# Designing a minibinder against ribosomal protein uS7

The target is uS7, a protein of the small ribosomal subunit. Its binding site combines exposed strands with neighbouring helices, where hydrophobic side chains lie among many charged and polar ones.

Target sequence: MTRKGDYEKRKPVEPDSKFKSTQVQRFINRVMRNGKKSTAQRIVYSSFDLVKEKTKQEPIEIFKKAIRNVTPLVKVKARRIGGSTYQVPIEVGQFEGESLGSRWLINAAKSRSGKSFSEKLASELSDAFNGQGTAVKKKEDTHKMAEANKAFAHYRY

Starting binder: GIEEAIAELEEAEAIAERYLSDTLEDLADGDDDDDDDNNIANIAITKRQLRAIRRALRRLRRQ

The binder had 63 residues, arranged as two helices joined by an acidic loop. Below, residues numbered up to 63 are the binder's, and all higher numbers are the target's. Every structure and effect on binding was computed, reflecting a model's judgement of the interface and no measurement. Each variant was made from, and compared with, the best design so far, called the working design.

## The face of helix 1

With Y19F, predicted binding was essentially unaffected. The binder's Tyr19, in helix 1, rested against target Val76 and Met145, and phenylalanine did the same. The mutation removed only a hydroxyl, and the ring apparently sufficed for these hydrophobic neighbours. The starting binder remained the working design.

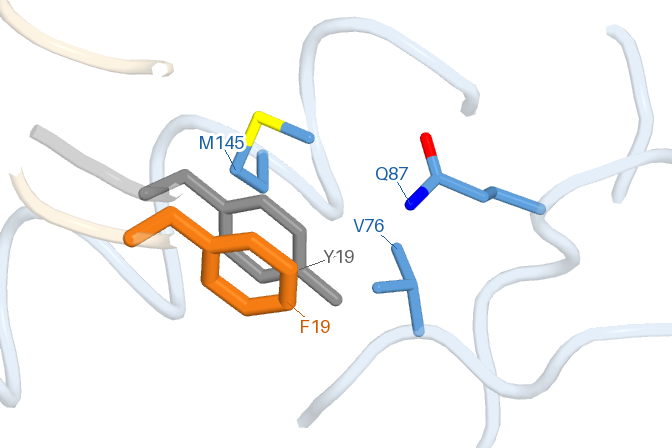
Y19F beside target Val76, Gln87 and Met145, with the old side chain gray, the new one orange and target residues blue. Dashes in these pictures mark polar contacts in a single prediction; the discussion ignores those that don't recur across predictions.

The modelled grip of the I15Q variant loosened. One turn earlier in the helix, Ile15 had lain against target Lys144 and Met145, and with glutamine the binder could not be placed reliably. Methionine and the carbon stem of lysine offer a greasy surface, which probably suited isoleucine better than a polar amide. Ile15 stayed.

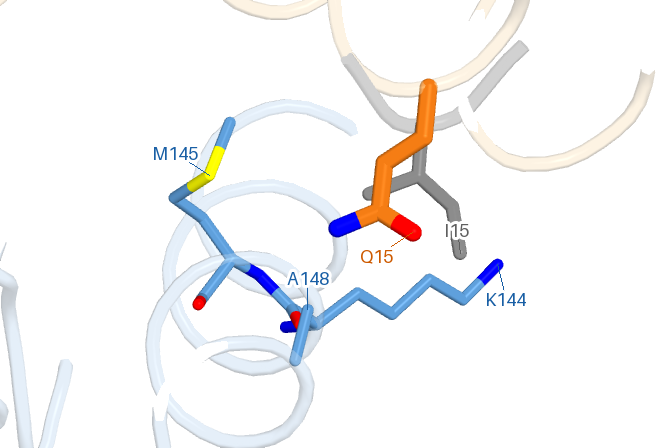
I15Q with target Lys144, Met145 and Ala148.

When the binder took on R18Y, its predicted engagement was impaired. Arg18, also in helix 1, had touched target Asp141 and formed a salt bridge with it, while the tyrosine variant gave no dependable complex. A rigid aromatic ring may have been a poor match for this charged patch. The mutation was dropped.

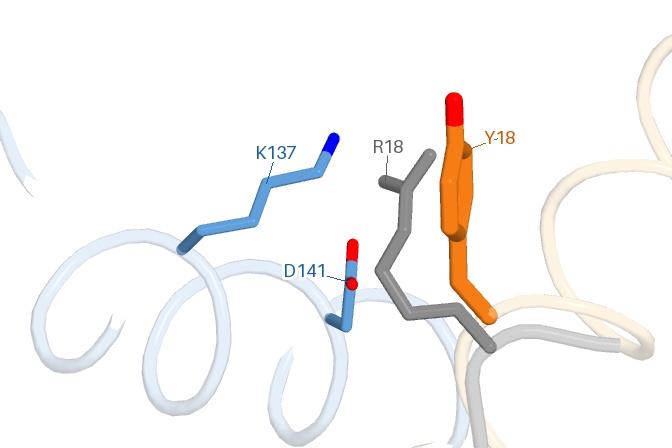
R18Y with target Lys137 and Asp141.

## Charged and polar contacts on both helices

For D35E, predicted binding improved greatly. In helix 2, Asp35 had formed a salt bridge with target Lys75 while sitting near the like-charged Glu96. Glutamate kept both relationships, and its extra methylene brought it against Leu100.

Elsewhere, binder Asp26 exchanged its salt bridge to Lys138 for one to Arg103 and a hydrogen bond to Asn107. Thr23 gained a hydrogen bond to Lys138, and Ala12 lost contact with Phe152. The benefit therefore plausibly came from both longer reach and a resettled interface. D35E entered the working design.

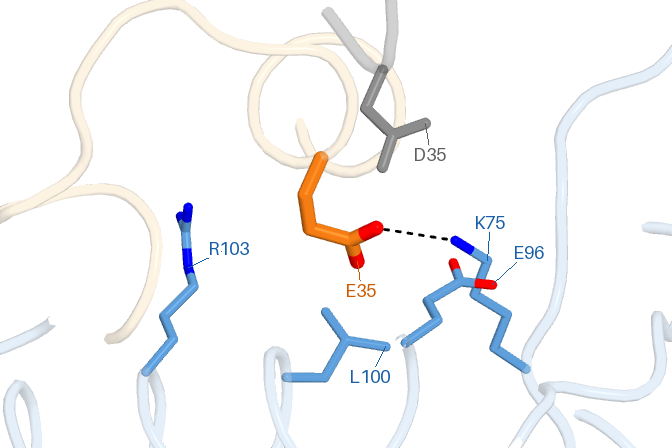
D35E with target Lys75, Glu96, Leu100 and Arg103.

On this new background, the computed grip of the Y19F variant loosened. Tyr19 now touched target Thr142 as well as Val76 and Met145. Phenylalanine lost Thr142, and a backbone hydrogen bond between binder Asn42 and target Gln87 also disappeared. The mutation's effect evidently depended on its surroundings, and tyrosine was retained.

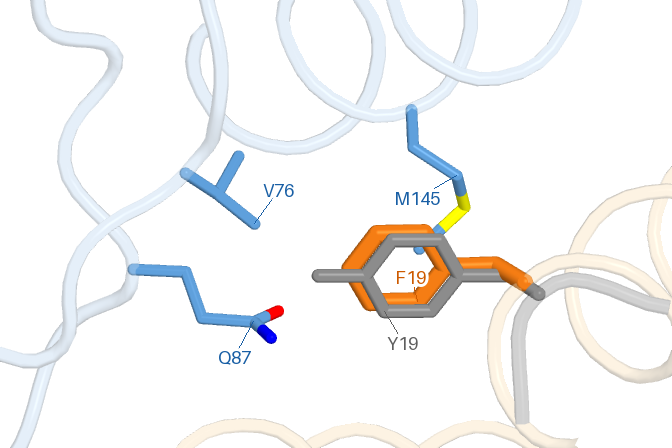
Y19F with target Val76, Gln87 and Met145, the old binder laid onto the new pose.

Once the binder carried R18Q, its expected engagement was enhanced. Arg18 had paired with target Asp141, but it also held a positive charge close to Lys144. Glutamine gave up that pairing and hydrogen-bonded to Lys137, while binder Asp22 gained a salt bridge to the same lysine.

Relief from repulsion may have outweighed the lost ion pair. Since tyrosine had fared poorly here, neutrality alone seemed insufficient, and a flexible polar side chain probably mattered too. R18Q was carried forward.

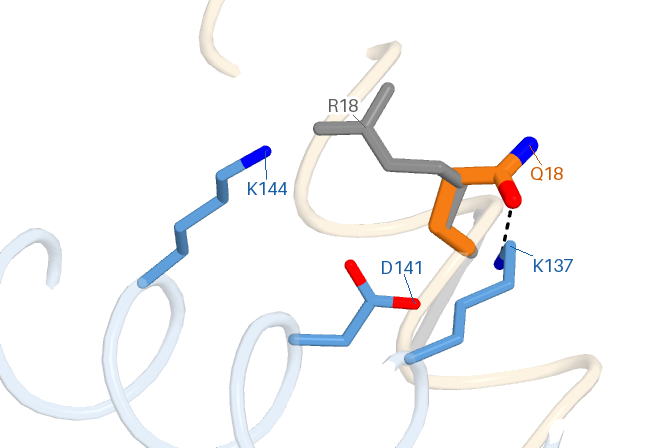
R18Q with target Lys137, Asp141 and Lys144.

## The loop and its flanking helices

In the case of Y19A/D29V/N38Y/N42K, predicted binding suffered severely. No credible complex emerged, so only the former contacts could be read. In helix 1, Tyr19 had covered the Val76 and Met145 patch, and Asp29 had touched Asn107. In helix 2, Asn38 had hydrogen-bonded to the target backbone at Val76 and Ala78, and Asn42 to the Val76 backbone and Gln87. Removing a ring along with these amides plausibly undid the fit, but no single mutation could be blamed. None was kept.

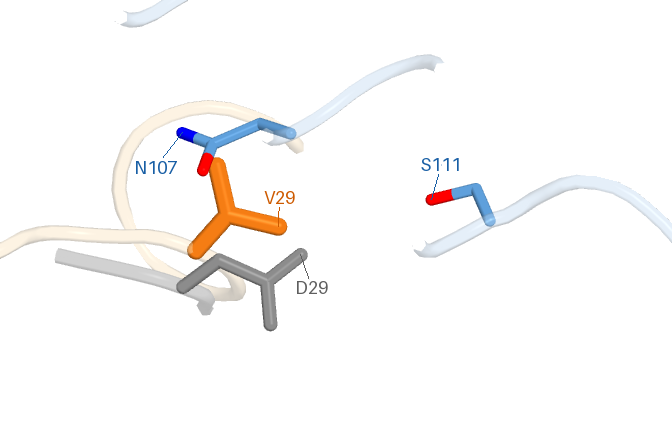
D29V with target Asn107 and Ser111, the variant laid onto the earlier design's pose.

The D29A variant's predicted grip loosened. Asp29, at the loop end of helix 1, had rested on target Asn107, which alanine only grazed. Binder Asp26 also lost its hydrogen bond to Asn107, Thr23 its bond to Lys138, and Tyr19 its contact with Thr142. In this setting, aspartate may have helped seat the end of the helix. It stayed in place.

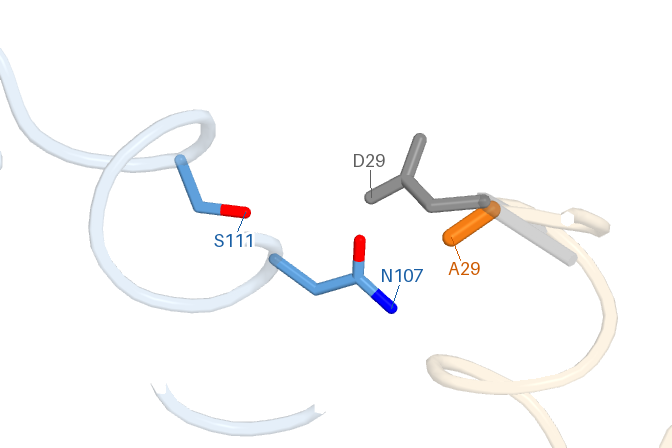
D29A with target Asn107 and Ser111.

With D22H/G30E/N38Y/N42W in the binder, modelled engagement was badly impaired. Asp22 in helix 1 had been paired with target Lys137, whereas Gly30 in the loop had hardly reached Arg103. Asn38 and Asn42 again lost the amides that bonded to the target's strands, this time both to bulky rings. Crowding there was a reasonable suspicion, although the variant's position was too uncertain to confirm it. The working design was unchanged.

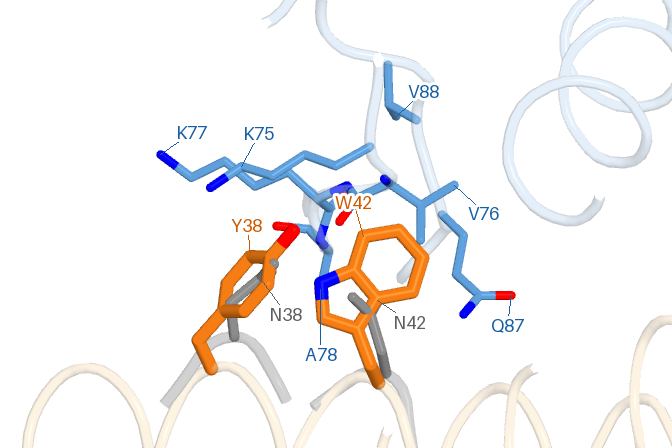
N42W and N38Y with target Lys75, Val76, Lys77, Ala78, Gln87 and Val88, the variant laid onto the earlier design's pose.

As for D22N, predicted binding stayed about the same. Asp22 had been attracted to target Lys137 but lay close to the like-charged Asp141. Asparagine gave up the salt bridge, kept contact with Lys138 and hydrogen-bonded to Asp141.

Nearby, binder Glu25 and Asp26 gained salt bridges to Lys138, and Asp26 bonded to Trp104. In exchange, the Asp26–Arg103, Thr23–Lys138 and Tyr19–Thr142 contacts were lost. Gains and losses appeared to cancel, and Asp22 was retained.

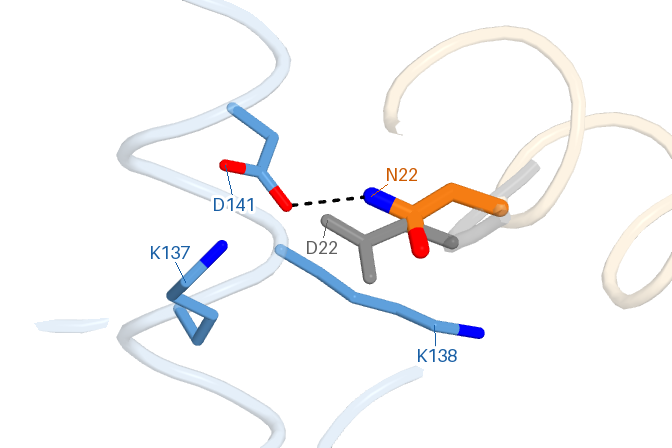
D22N with target Lys137, Lys138 and Asp141.

## Contacts with the target's helices

The expected grip of the Q18K variant loosened. Lysine touched target Asp141 but lost glutamine's hydrogen bond to Lys137. The Asp22–Lys137, Tyr19–Thr142 and Asp29–Asn107 contacts also went. Binder Leu9, Ile15 and Gln49 gained contact with Tyr155, Ala148 and Phe152, respectively, without making up the difference. Like arginine, lysine put a positive charge near target lysines, which may explain why glutamine outperformed both. Gln18 stayed.

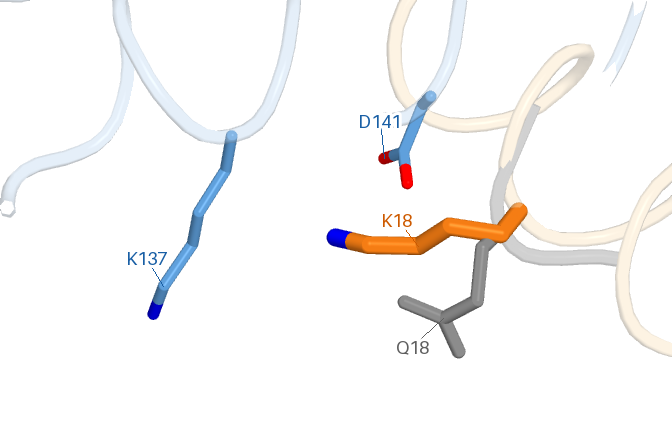
Q18K with target Lys137 and Asp141.

When the binder acquired A16R/Y19R/E35I/I45V, its predicted engagement fell sharply, and no trustworthy arrangement was found. In helix 1, Ala16 had only skimmed target Met145 and Tyr19 had lain against it, so the arginines brought charge to a hydrophobic patch. In helix 2, isoleucine could not reproduce Glu35's salt bridge to Lys75. Valine shortened Ile45, which had rested on Ala78, Thr85 and Gln87. Any of these could have contributed, and all were discarded.

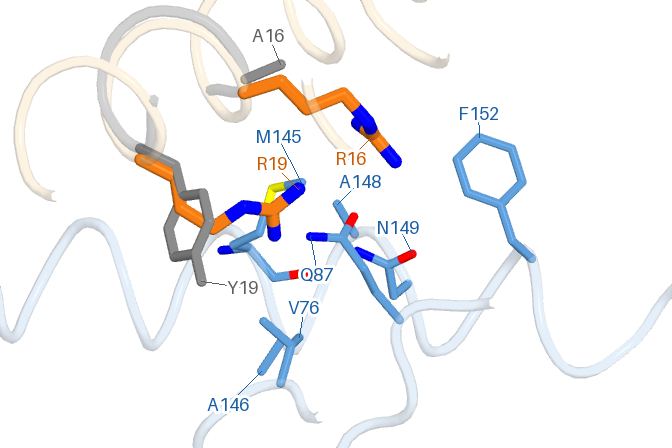
Y19R and A16R with target Val76, Gln87, Met145, Ala146, Ala148, Asn149 and Phe152, the variant laid onto the earlier design's pose.

For G30P/D32L/E35L/N39Q, computed binding suffered heavily, again without a reliable complex. Gly30 and Asp32 in the loop, and Asn39 in helix 2, had only brushed target Arg103. Leucine at position 35 removed the charge that paired with Lys75, while proline may have restricted the loop. These effects could not be separated, and the variant was set aside.

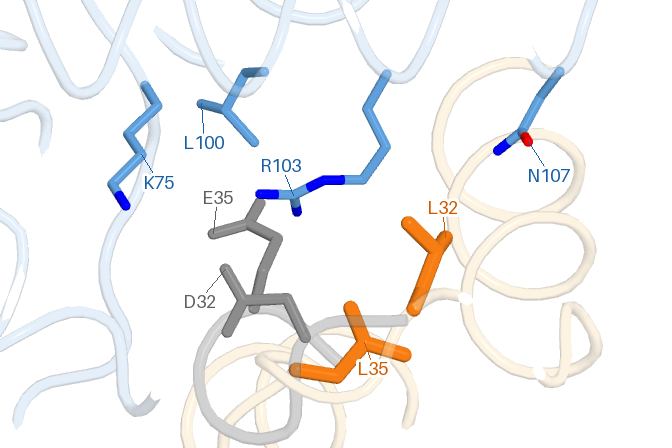
E35L and D32L with target Lys75, Leu100, Arg103 and Asn107.

## Around target Gln87 and Met145

With Gln18 now present, the modelled grip of the Y19F variant loosened. Phenylalanine kept tyrosine's contacts with target Val76, Thr142 and Met145. Binder Gln18 gained contact with Lys137 and Asp141, and Gln49 bonded to Asn149. The Asp22–Lys137 salt bridge was lost, but D22N had shed it at no net cost, so the contacts did not clearly explain the decline. Tyr19 was kept.

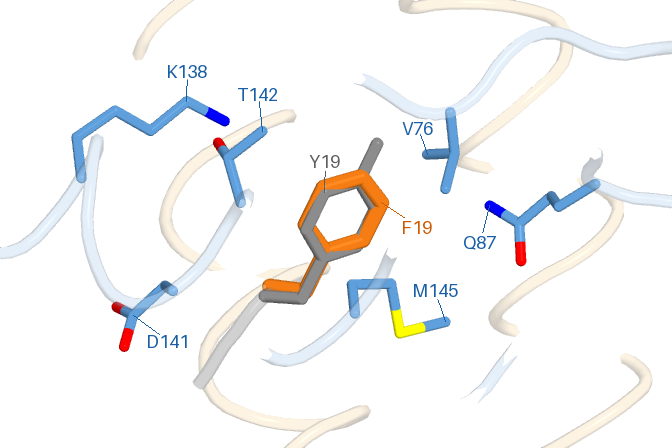
Y19F with target Val76, Gln87, Lys138, Asp141, Thr142 and Met145.

After the binder took on T46L, its predicted engagement was greatly impaired. Thr46 in helix 2 had hydrogen-bonded to target Gln87, whereas leucine simply pressed against Gln87 and Met145. Elsewhere, Gln18 gained contact with Lys137 and Glu35 with Arg103, while the Asp22–Lys137 bridge broke. Covering a polar amide while removing its partner is often costly, and probably was here. Thr46 stayed.

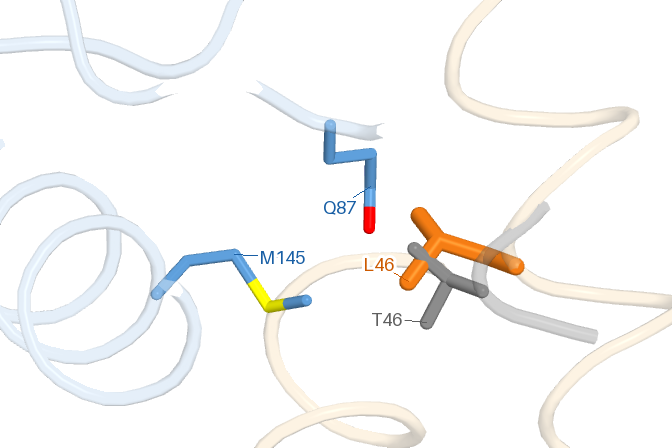
T46L with target Gln87 and Met145.

With N42F, predicted binding also suffered severely. Asn42, one turn earlier, had linked the target's Val76 backbone and Gln87 through hydrogen bonds. A phenyl ring can make no such bonds and needs more room, and this variant could not be positioned with confidence. The result suggested that losing Asn42 may have contributed to the earlier declines involving N42K and N42W. Asparagine was retained.

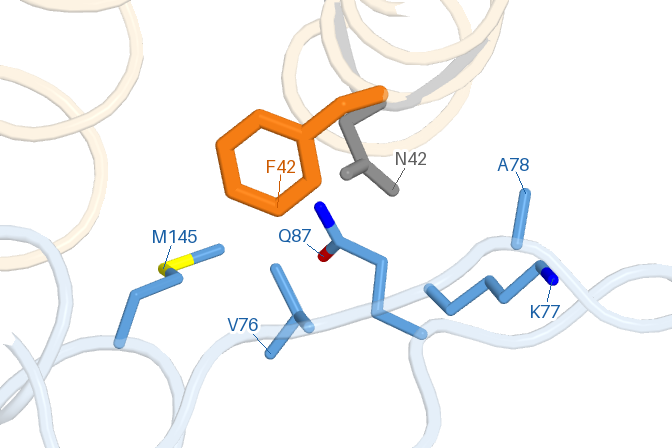
N42F with target Val76, Lys77, Ala78, Gln87 and Met145, the variant laid onto the earlier design's pose.

The computed grip of the Y19F/D29A/D32N/A41Q variant tightened. Phe19 kept target Val76 and Met145 but lost Thr142, and Ala29 only grazed Asn107. Asn32 in the loop settled against Arg103, and Gln41 in helix 2 against Ala78, where their predecessors had made only glancing contact.

The binder also moved on the target. Glu25 and Asp26 formed salt bridges with Lys138, and Asp26 bonded to Trp104. The Asp22–Lys137 and Thr23–Lys138 links disappeared, as did a backbone hydrogen bond between Asp26 and Arg103. Y19F and D29A had each been unfavourable alone, so the new placement may have changed what those positions needed. D32N and A41Q were never tested separately, leaving the credit with the combination, which became the working design.

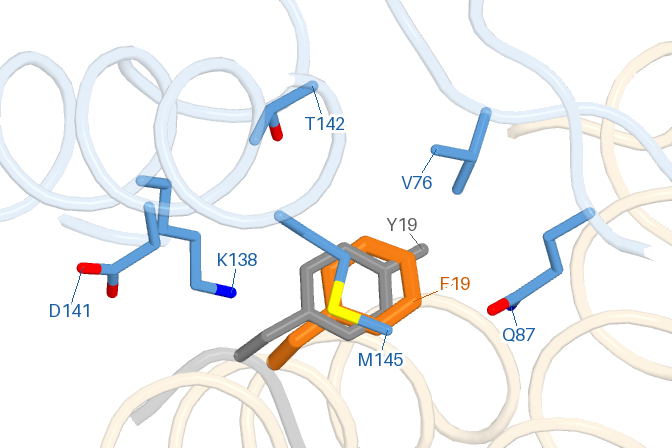
Y19F with target Val76, Gln87, Lys138, Asp141, Thr142 and Met145.

## The whole interface

The best design overall carried R18Q/Y19F/D29A/D32N/D35E/A41Q. Its interface was modelled with confidence, and its predicted binding was far better than the starting binder's.

Final binder: GIEEAIAELEEAEAIAEQFLSDTLEDLAAGDNDDEDDNNIQNIAITKRQLRAIRRALRRLRRQ

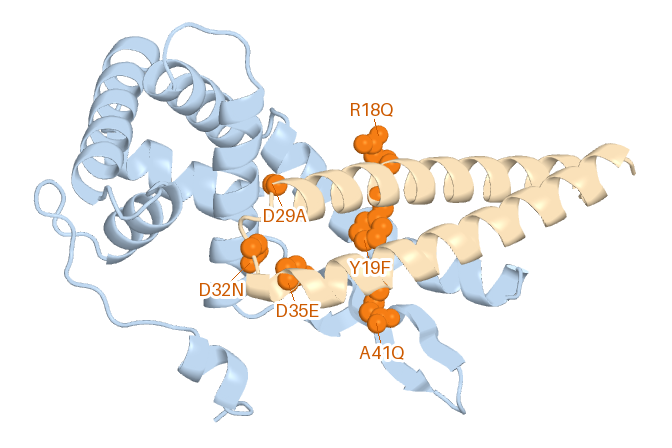
The final complex, with the target pale blue, the binder pale orange and side chains that differ from the start as orange spheres.

Along the target's strands, the predictions favoured compact polar side chains: binder Asn42 for the Val76 backbone and Gln87, and Thr46 for Gln87. Asn38 and Gln49 extended this network, with Ile45 lying alongside. On the Met145 patch, the predictions favoured hydrophobic Ile15 and an aromatic ring at position 19, with the choice of tyrosine or phenylalanine depending on context. Binder Leu9, Ala12 and Ile53 met target Tyr155 and Phe152, though those positions were never varied.

Among the charged contacts, the predictions favoured glutamate at position 35, long enough to touch Leu100 while pairing with Lys75, and neutral, polar glutamine at position 18. In the final model, binder Glu25 and Asp26 complemented Lys138, and Asp31 paired with Arg103, while position 22 had earlier tolerated either acid or amide. The predictions argued against glutamine at 15, a positive charge or tyrosine at 18 and, most strongly, bulky hydrophobic replacements for the hydrogen-bonding side chains at 42 and 46.